User: The target is a bacterial LysR family transcriptional regulator.

Target sequence: MRLRYIELFHAVLSTGSLTGAANLLNISQPAASKALQQAESHLGFPLFSRVRGRLQPTQQALLMRHHIDRIMQEMYDLQRLSANITRPE

Starting nanobody: QVQLQESGGGLVQAGGSLRLSCAVSGSVSKAIIMDWYRQAPGKQRELVASLLSNGVTNYADSVKGRFTITRDNAKNTVYLQMNSLKPEDTAVYYCHAIDYSRGNRPFGGFYWGQGTQVTVSS

Folding the sequences together gives this model.
Amino acid sequence: MRLRYIELFHAVLSTGSLTGAANLLNISQPAASKALQQAESHLGFPLFSRVRGRLQPTQQALLMRHHIDRIMQEMYDLQRLSANITRPE
Amino acid sequence: QVQLQESGGGLVQAGGSLRLSCAVSGSVSKAIIMDWYRQAPGKQRELVASLLSNGVTNYADSVKGRFTITRDNAKNTVYLQMNSLKPEDTAVYYCHAIDYSRGNRPFGGFYWGQGTQVTVSS
Repeated sequence: MRLRYIELFHAVLSTGSLTGAANLLNISQPAASKALQQAESHLGFPLFSRVRGRLQPTQQALLMRHHIDRIMQEMYDLQRLSANITRPE
Repeated sequence: QVQLQESGGGLVQAGGSLRLSCAVSGSVSKAIIMDWYRQAPGKQRELVASLLSNGVTNYADSVKGRFTITRDNAKNTVYLQMNSLKPEDTAVYYCHAIDYSRGNRPFGGFYWGQGTQVTVSS
């Protein structure tokens, strides 16, 4: 499991589309689509499915949500700590 | 910078209903995700319902058809309507928010409320 896959999952979840996720991560949509396919292949199950043309997280993805959110929160907390080391408040 | 305050918990008989509220204060972006989690004693915290920034809702299988997440933007409040409650729904329910900064600002944050107890008696 690569951190890049977790970031991509969270970006798709947050924006509701591969296009939105690509914009958020500053990559092309084909690159985002390929990375999602690689993540799902690595996991052995889908993270998203299309329901009436819209991406929705699968139940397996929802079971992972708490852990994914914690990983992302720790990343953000580390980034905040790094900024505060250079500009203490 | 975001504060979440849950309310509406309490004791209810099985088959009953409750509506939880989560008041959101502070600076929030429009790209906010609002969630409800719950944690029963001795169990891991689990996602119950999620309302994505584009309006899409998601529910855990254990609550589908019984729980509904909604948002009142005018009141800056998120609700969880819980119907057909079962004793296994007994838990502390937490409001959770993910607030993304857009553009050229640092990342937003992840925020938790302090929780509200829901107890469903048989």

Model: Every structure and effect described here comes from computation, not measurement.

User: Binder I33, in CDR1, rests against target L13 and S14. Is I33R an upgrade?

Model: No, a predicted downgrade, so the starting design remains the incumbent. The variant cannot be placed reliably on the target, leaving its contacts unknown. A long, charged side chain may be a poor neighbour for the target's hydrophobic L13.

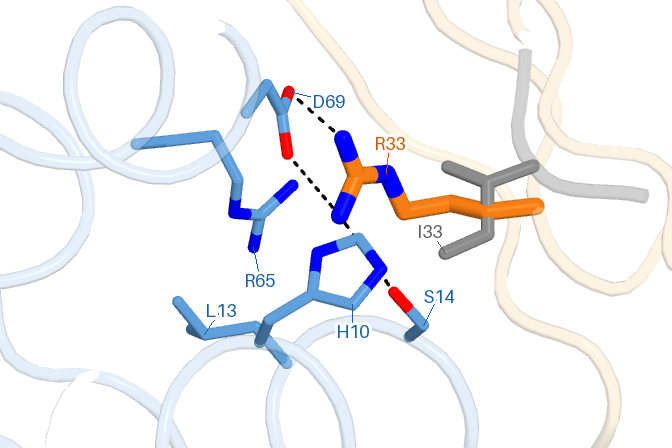
I33R near target H10, L13, S14, R65 and D69, with the old side chain gray, the new one orange and target residues blue. Each close-up shows one of several predicted models, with close polar atoms joined by dashes; some don't hold up in repeat predictions, and the text doesn't count them.

User: Binder N104, in CDR3, has no consistent target contact. Would the N104G variant bind more weakly than the incumbent, or more strongly?

Model: More strongly, by prediction, and it becomes the incumbent. G104 only grazes target L24, and binder I33 loses its contact with target S14, so contacts don't explain the gain. Glycine may let the loop turn more easily.

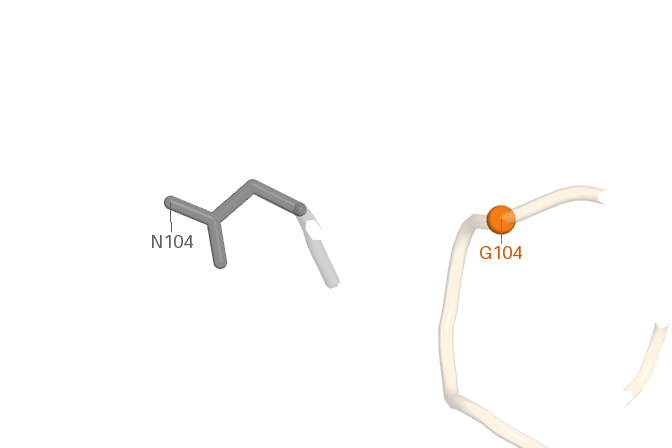
N104G, with the old binder laid onto the new pose.

User: In CDR3, I98 brushes target H10, R65 and D69, while F107 lies against target L24 and M72. Binder G109 skims target Y76, and F110 meets target H10, M72 and Q73. What's the binding outcome of I98F, F107Y, G109K and F110N together?

Model: A large predicted improvement, and all four carry forward. F98 settles against target H10, D69 and M72. Y107 hydrogen-bonds to target E7 and also contacts target M72, M75, Y76 and Q79. K109 lies along target Y76, while N110 hydrogen-bonds to target Q73 and the D69 backbone.

The ring at 98 plausibly takes over the helical surface that F110 leaves, with polar groups adding hydrogen bonds around it. This variant cannot assign the gain to any one mutation.

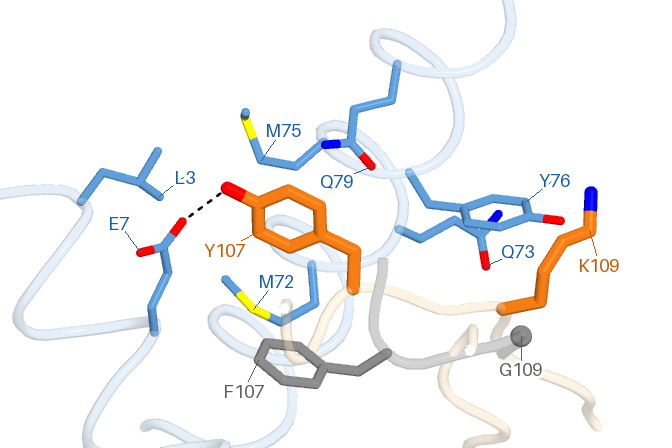
F107Y and G109K with target E7, M72, M75, Y76 and Q79.

User: Binder D99, in CDR3, makes no lasting target contact. Is the D99A variant worth pursuing for binding?

Model: Yes, it is predicted to bind better and becomes the incumbent. A99 has no stable contact either, so the cause is unclear. Removing a negative charge might help CDR3 approach a surface with several acidic residues.

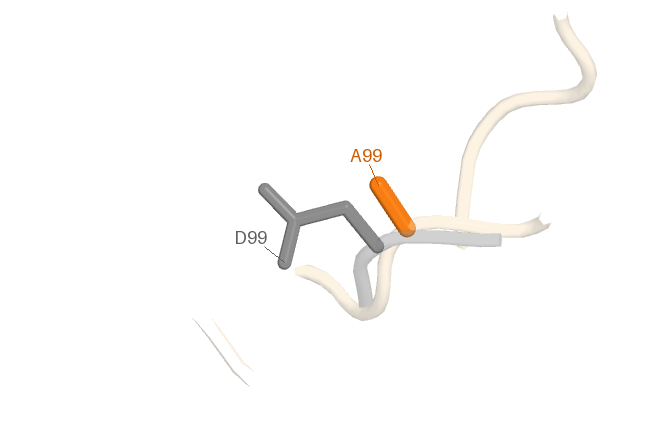
D99A in the binder's CDR3.

User: Binder F98 sits against target H10, D69 and M72. Evaluate the effect of F98N on affinity.

Model: Predicted affinity decreases sharply. N98 hydrogen-bonds to target H10 but gives up the ring's packing, which one polar contact apparently cannot replace.

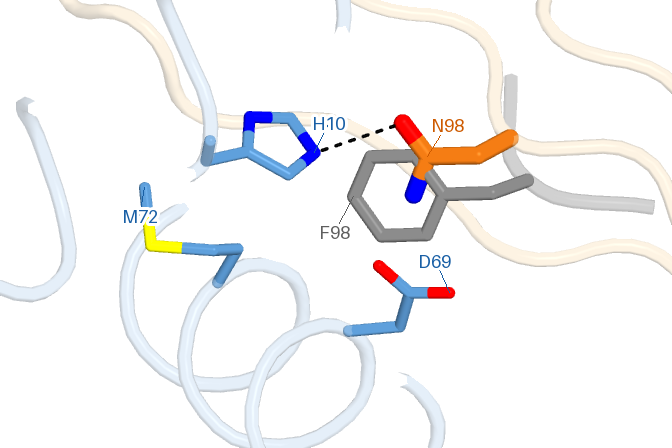
F98N with target H10, D69 and M72.

User: Binder I33 now rests on target L13 alone. Is I33W an upgrade?

Model: No, it is modelled as a downgrade. W33 spreads over target H10, L13, S14 and R65, but in CDR2, V56 loses target Q56 and N58 loses target L62. Binder Y100 also trades its hydrogen bond from target H10 to S14. The bulky ring may push the binder out of position.

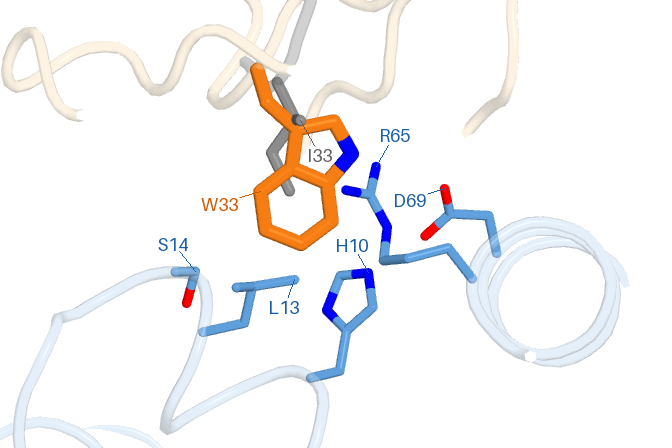
I33W with target H10, L13, S14 and R65.

User: Binder T57, in CDR2, just reaches target Q56. Would T57S bind more weakly than the incumbent, or more strongly?

Model: Probably neither; the predictions are roughly equal, and T57 stays. Serine keeps the same faint contact, suggesting that threonine's methyl group contributes little.

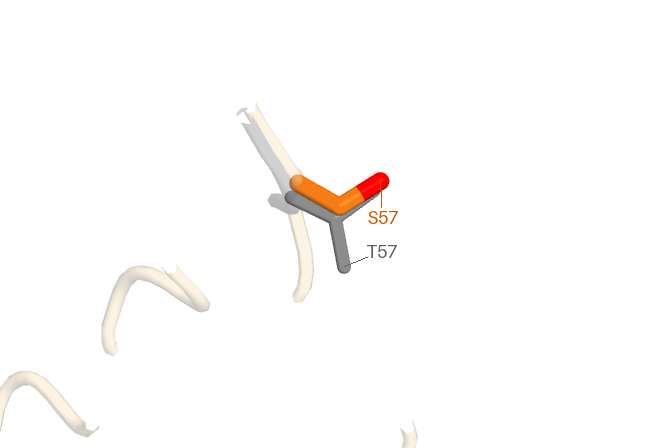
T57S in the binder's CDR2.

User: Binder R105, in CDR3, brushes target L24. What's the binding outcome of R105N?

Model: A predicted reduction. N105 lightly contacts target L24, L25 and Q79. In CDR2, S53 loses its hydrogen bond to the target S14 backbone, and V56 and N58 lose some packing, although N54 gains a bond to the target T15 backbone. The cost may be indirect, through a shift in how the binder sits.

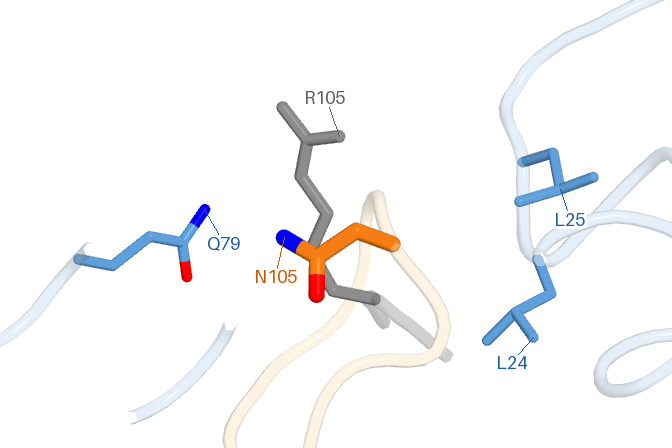
R105N with target L24, L25 and Q79.

User: Binder N54, in CDR2, grazes target T15 and G16. In CDR3, F98 covers target H10, D69 and M72, G108 skims target M72, Q73 and Y76, and K109 lies on target Y76 with a salt bridge to target D77. Is a variant with N54D, F98M, G108S and K109H worth pursuing for binding?

Model: No, it is predicted to bind far worse. No trustworthy pose emerges, and the blame cannot be divided among the four. Losing the ring at 98 and the dependable positive charge at 109 could both contribute.

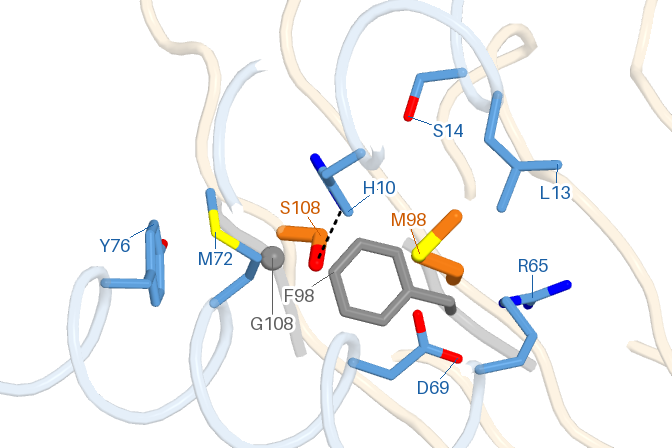
F98M and G108S with target H10, D69, M72 and Y76.

User: Binder P106, in CDR3, nestles against target E7, H10 and L25. Evaluate the effect of P106L on affinity.

Model: Computed affinity decreases. Leucine keeps target E7 and L25 but exchanges H10 for M72, and binder S53, V56 and N58 each lose a contact. Hydrophobicity seems insufficient here; proline's constrained backbone may shape the loop.

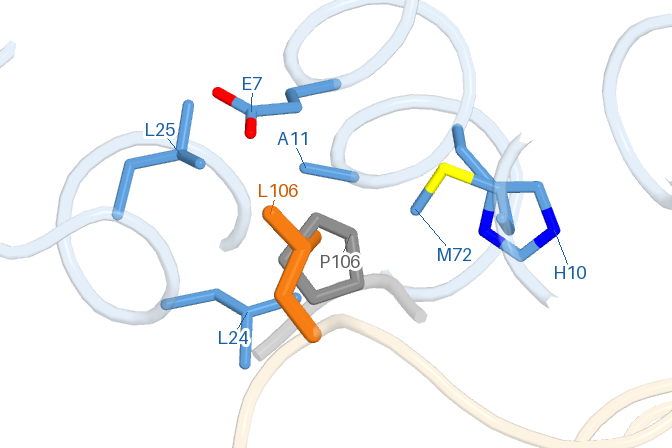
P106L with target E7, H10, L25 and M72.

User: Is P106S, replacing that same proline on target E7, H10 and L25, an upgrade?

Model: No, a downgrade is expected. Serine only skims target E7, L25 and M72, and binder S53 loses its bond to target S14. The mutation probably sacrifices both packing and loop stiffness.

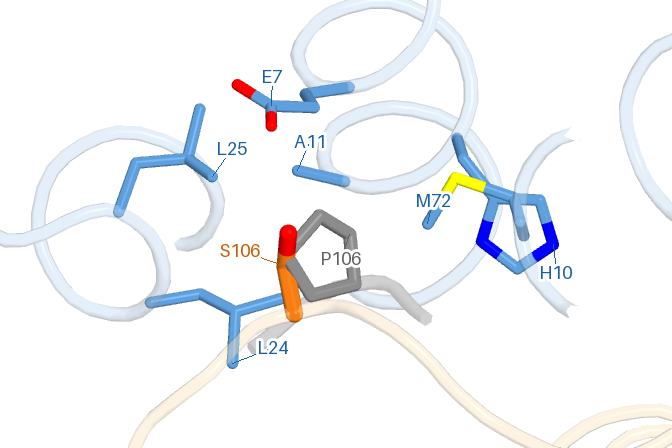
P106S with target E7, H10, L25 and M72.

User: Would F98Q, replacing the ring on target H10, D69 and M72, bind more weakly than the incumbent, or more strongly?

Model: Much more weakly, by prediction. Q98 hydrogen-bonds to target H10 and D69, but the ring's packing disappears. So do the hydrogen bonds from binder Y100 to target H10 and from the N110 side chain to target Q73. Although two of its target neighbours are polar, position 98 seems to need a broad, flat surface.

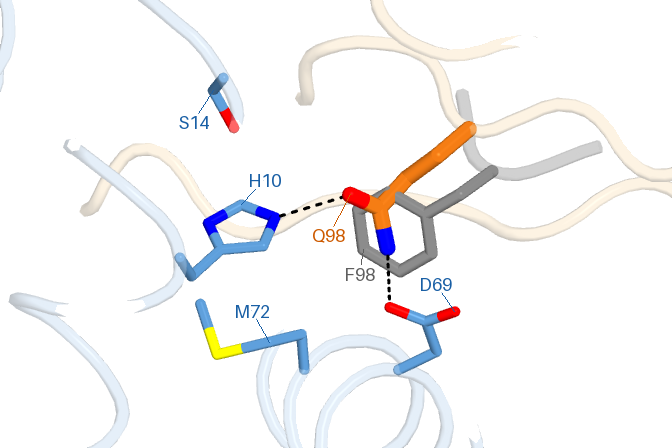
F98Q with target H10, S14, D69 and M72.

User: Binder D35, in CDR1, forms a salt bridge with target R65 but sits near the like-charged target D69. What's the binding outcome of D35Y?

Model: A large predicted reduction. Y35 hydrogen-bonds to both residues and leans on target R65, yet the salt bridge is gone. Binder I33 also leaves target L13, and S53 and V56 lose contacts. The lost charge pair and added bulk probably outweigh any relief from repulsion.

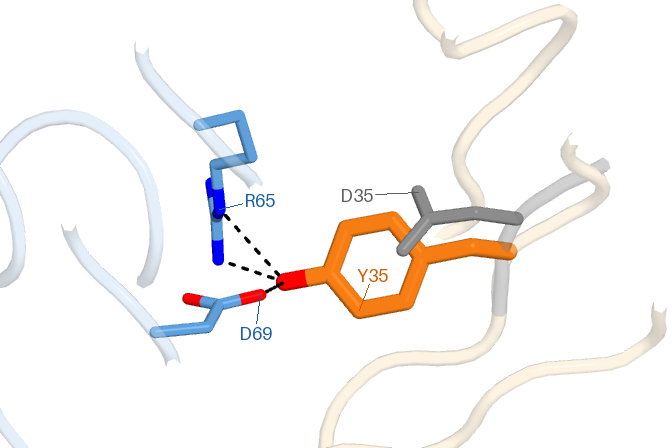
D35Y with target R65 and D69.

User: F98Y adds a hydroxyl to the ring that contacts target H10, D69 and M72. Is this variant worth pursuing for binding?

Model: No, modelled binding is worse, though the drop is smaller than with asparagine or glutamine. Y98 holds target H10 and M72 but loses D69, and binder S53, V56 and N58 shed contacts. The ring likely preserves part of the fit, while the hydroxyl is hard to accommodate.

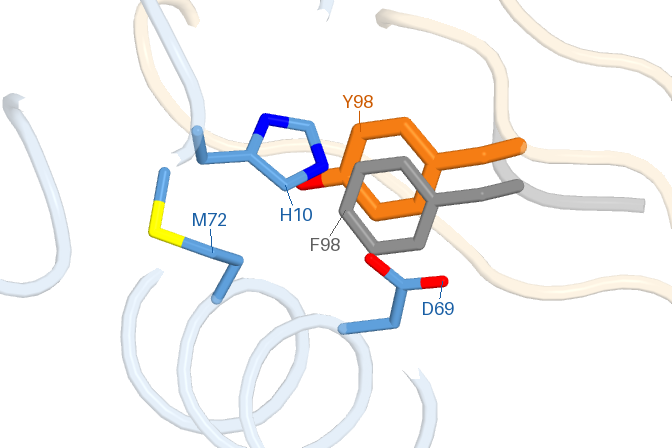
F98Y with target H10, D69 and M72.

User: Binder G108 makes only glancing contact with target M72, Q73 and Y76. Evaluate the effect of G108S alone on affinity.

Model: Predicted affinity falls steeply. S108 hydrogen-bonds to target H10, while binder Y100 loses its hold on that histidine and F98 leaves target M72. Glycine may permit a close fit or backbone shape that serine disrupts. This could also contribute to the earlier loss in the combined variant containing G108S.

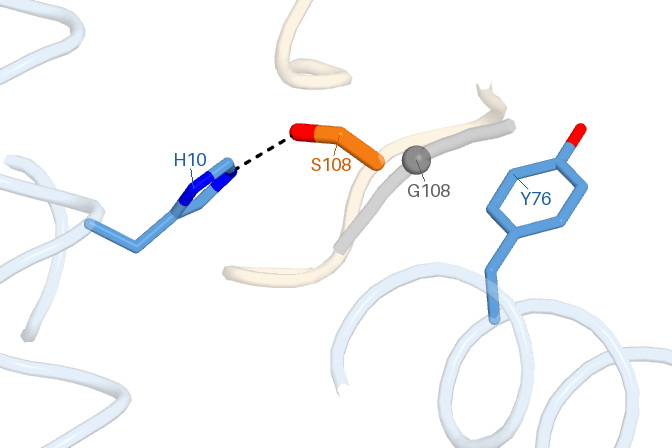
G108S with target H10 and Y76.

User: F98T puts a short, branched side chain where phenylalanine meets target H10, D69 and M72. Is it an upgrade?

Model: No, a major predicted downgrade. The pose is too uncertain to read contacts from, but the result fits the idea that this position needs an aromatic ring.

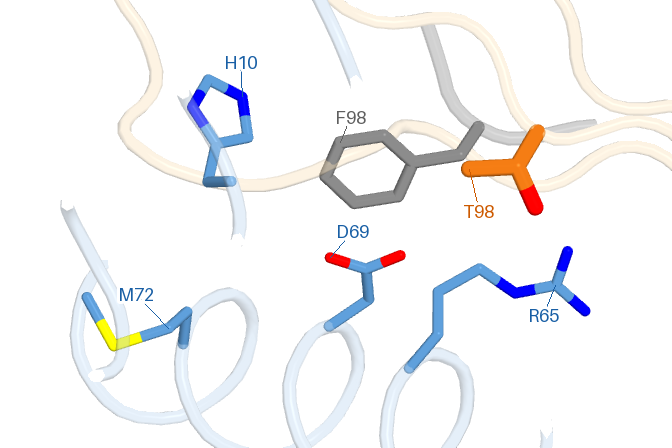
F98T with target H10, R65, D69 and M72.

User: Would P106N, at the proline touching target E7, H10 and L25, bind more weakly than the incumbent, or more strongly?

Model: Weaker binding is expected. Of those target residues, N106 retains only L25, and binder S53 again loses its bond to target S14. Leucine, serine and asparagine all share that loss, suggesting that proline helps position the wider interface.

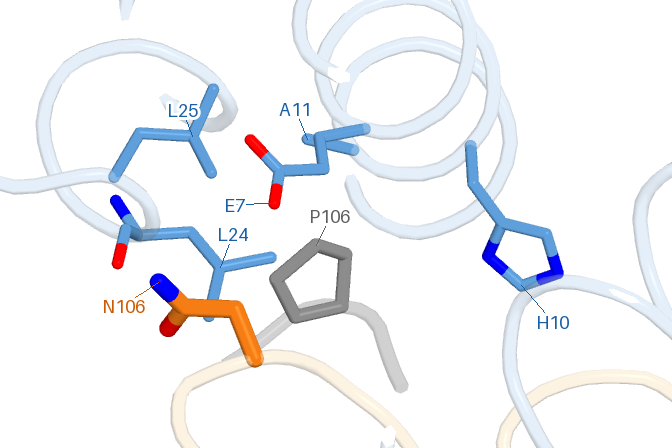
P106N with target E7, H10 and L25.

User: Binder L52, in CDR2, presses against target L13. What's the binding outcome of L52R?

Model: A large computed reduction, with no dependable pose to show new contacts. Arginine probably disrupts a hydrophobic leucine pairing by bringing in a charge that is costly to bury.

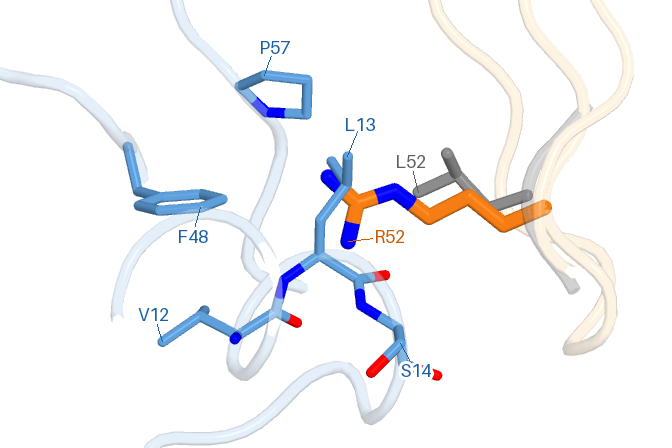
L52R laid onto the earlier design's pose, near target V12, L13, S14, F48 and P57.

User: Which design is best overall, and what does this target want from a binder?

Model: The best carries I98F, D99A, N104G, F107Y, G109K and F110N, all in CDR3. Its interface is confidently modelled, and it is predicted to bind far better than the start.

Final sequence: QVQLQESGGGLVQAGGSLRLSCAVSGSVSKAIIMDWYRQAPGKQRELVASLLSNGVTNYADSVKGRFTITRDNAKNTVYLQMNSLKPEDTAVYYCHAFAYSRGGRPYGKNYWGQGTQVTVSS

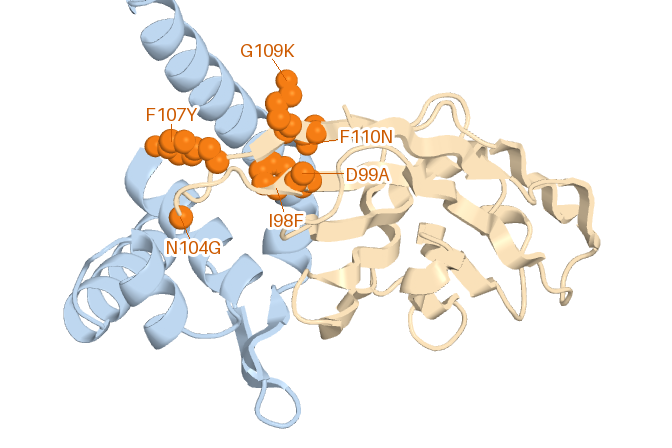
The final complex, with the target pale blue, the binder pale orange and side chains that differ from the start as orange spheres.

The predictions favor phenylalanine at binder 98, against target H10, D69 and M72, with binder Y100 also holding target H10. They favor it alongside a tyrosine at 107 bonding to target E7, a lysine at 109 pairing with target D77 and an asparagine at 110 bonding to target Q73, though the separate value of these three is unknown. Loop shape appears to matter too, with alanine favored at binder 99, glycine at 104 and 108, and proline at 106. Arginine fares better than asparagine at 105.

Outside CDR3, they favor the aliphatic binder residues I33 and L52 on target L13, and acidic D35 opposite target R65. Many variants predicted to bind more weakly lose contacts from binder S53, V56 or N58, so those look worth preserving.

The predictions argue against arginine beside target L13, bulky rings at binder 33 or 35, serine at 108 and, especially, trading the aromatic packing at 98 for hydrogen bonds.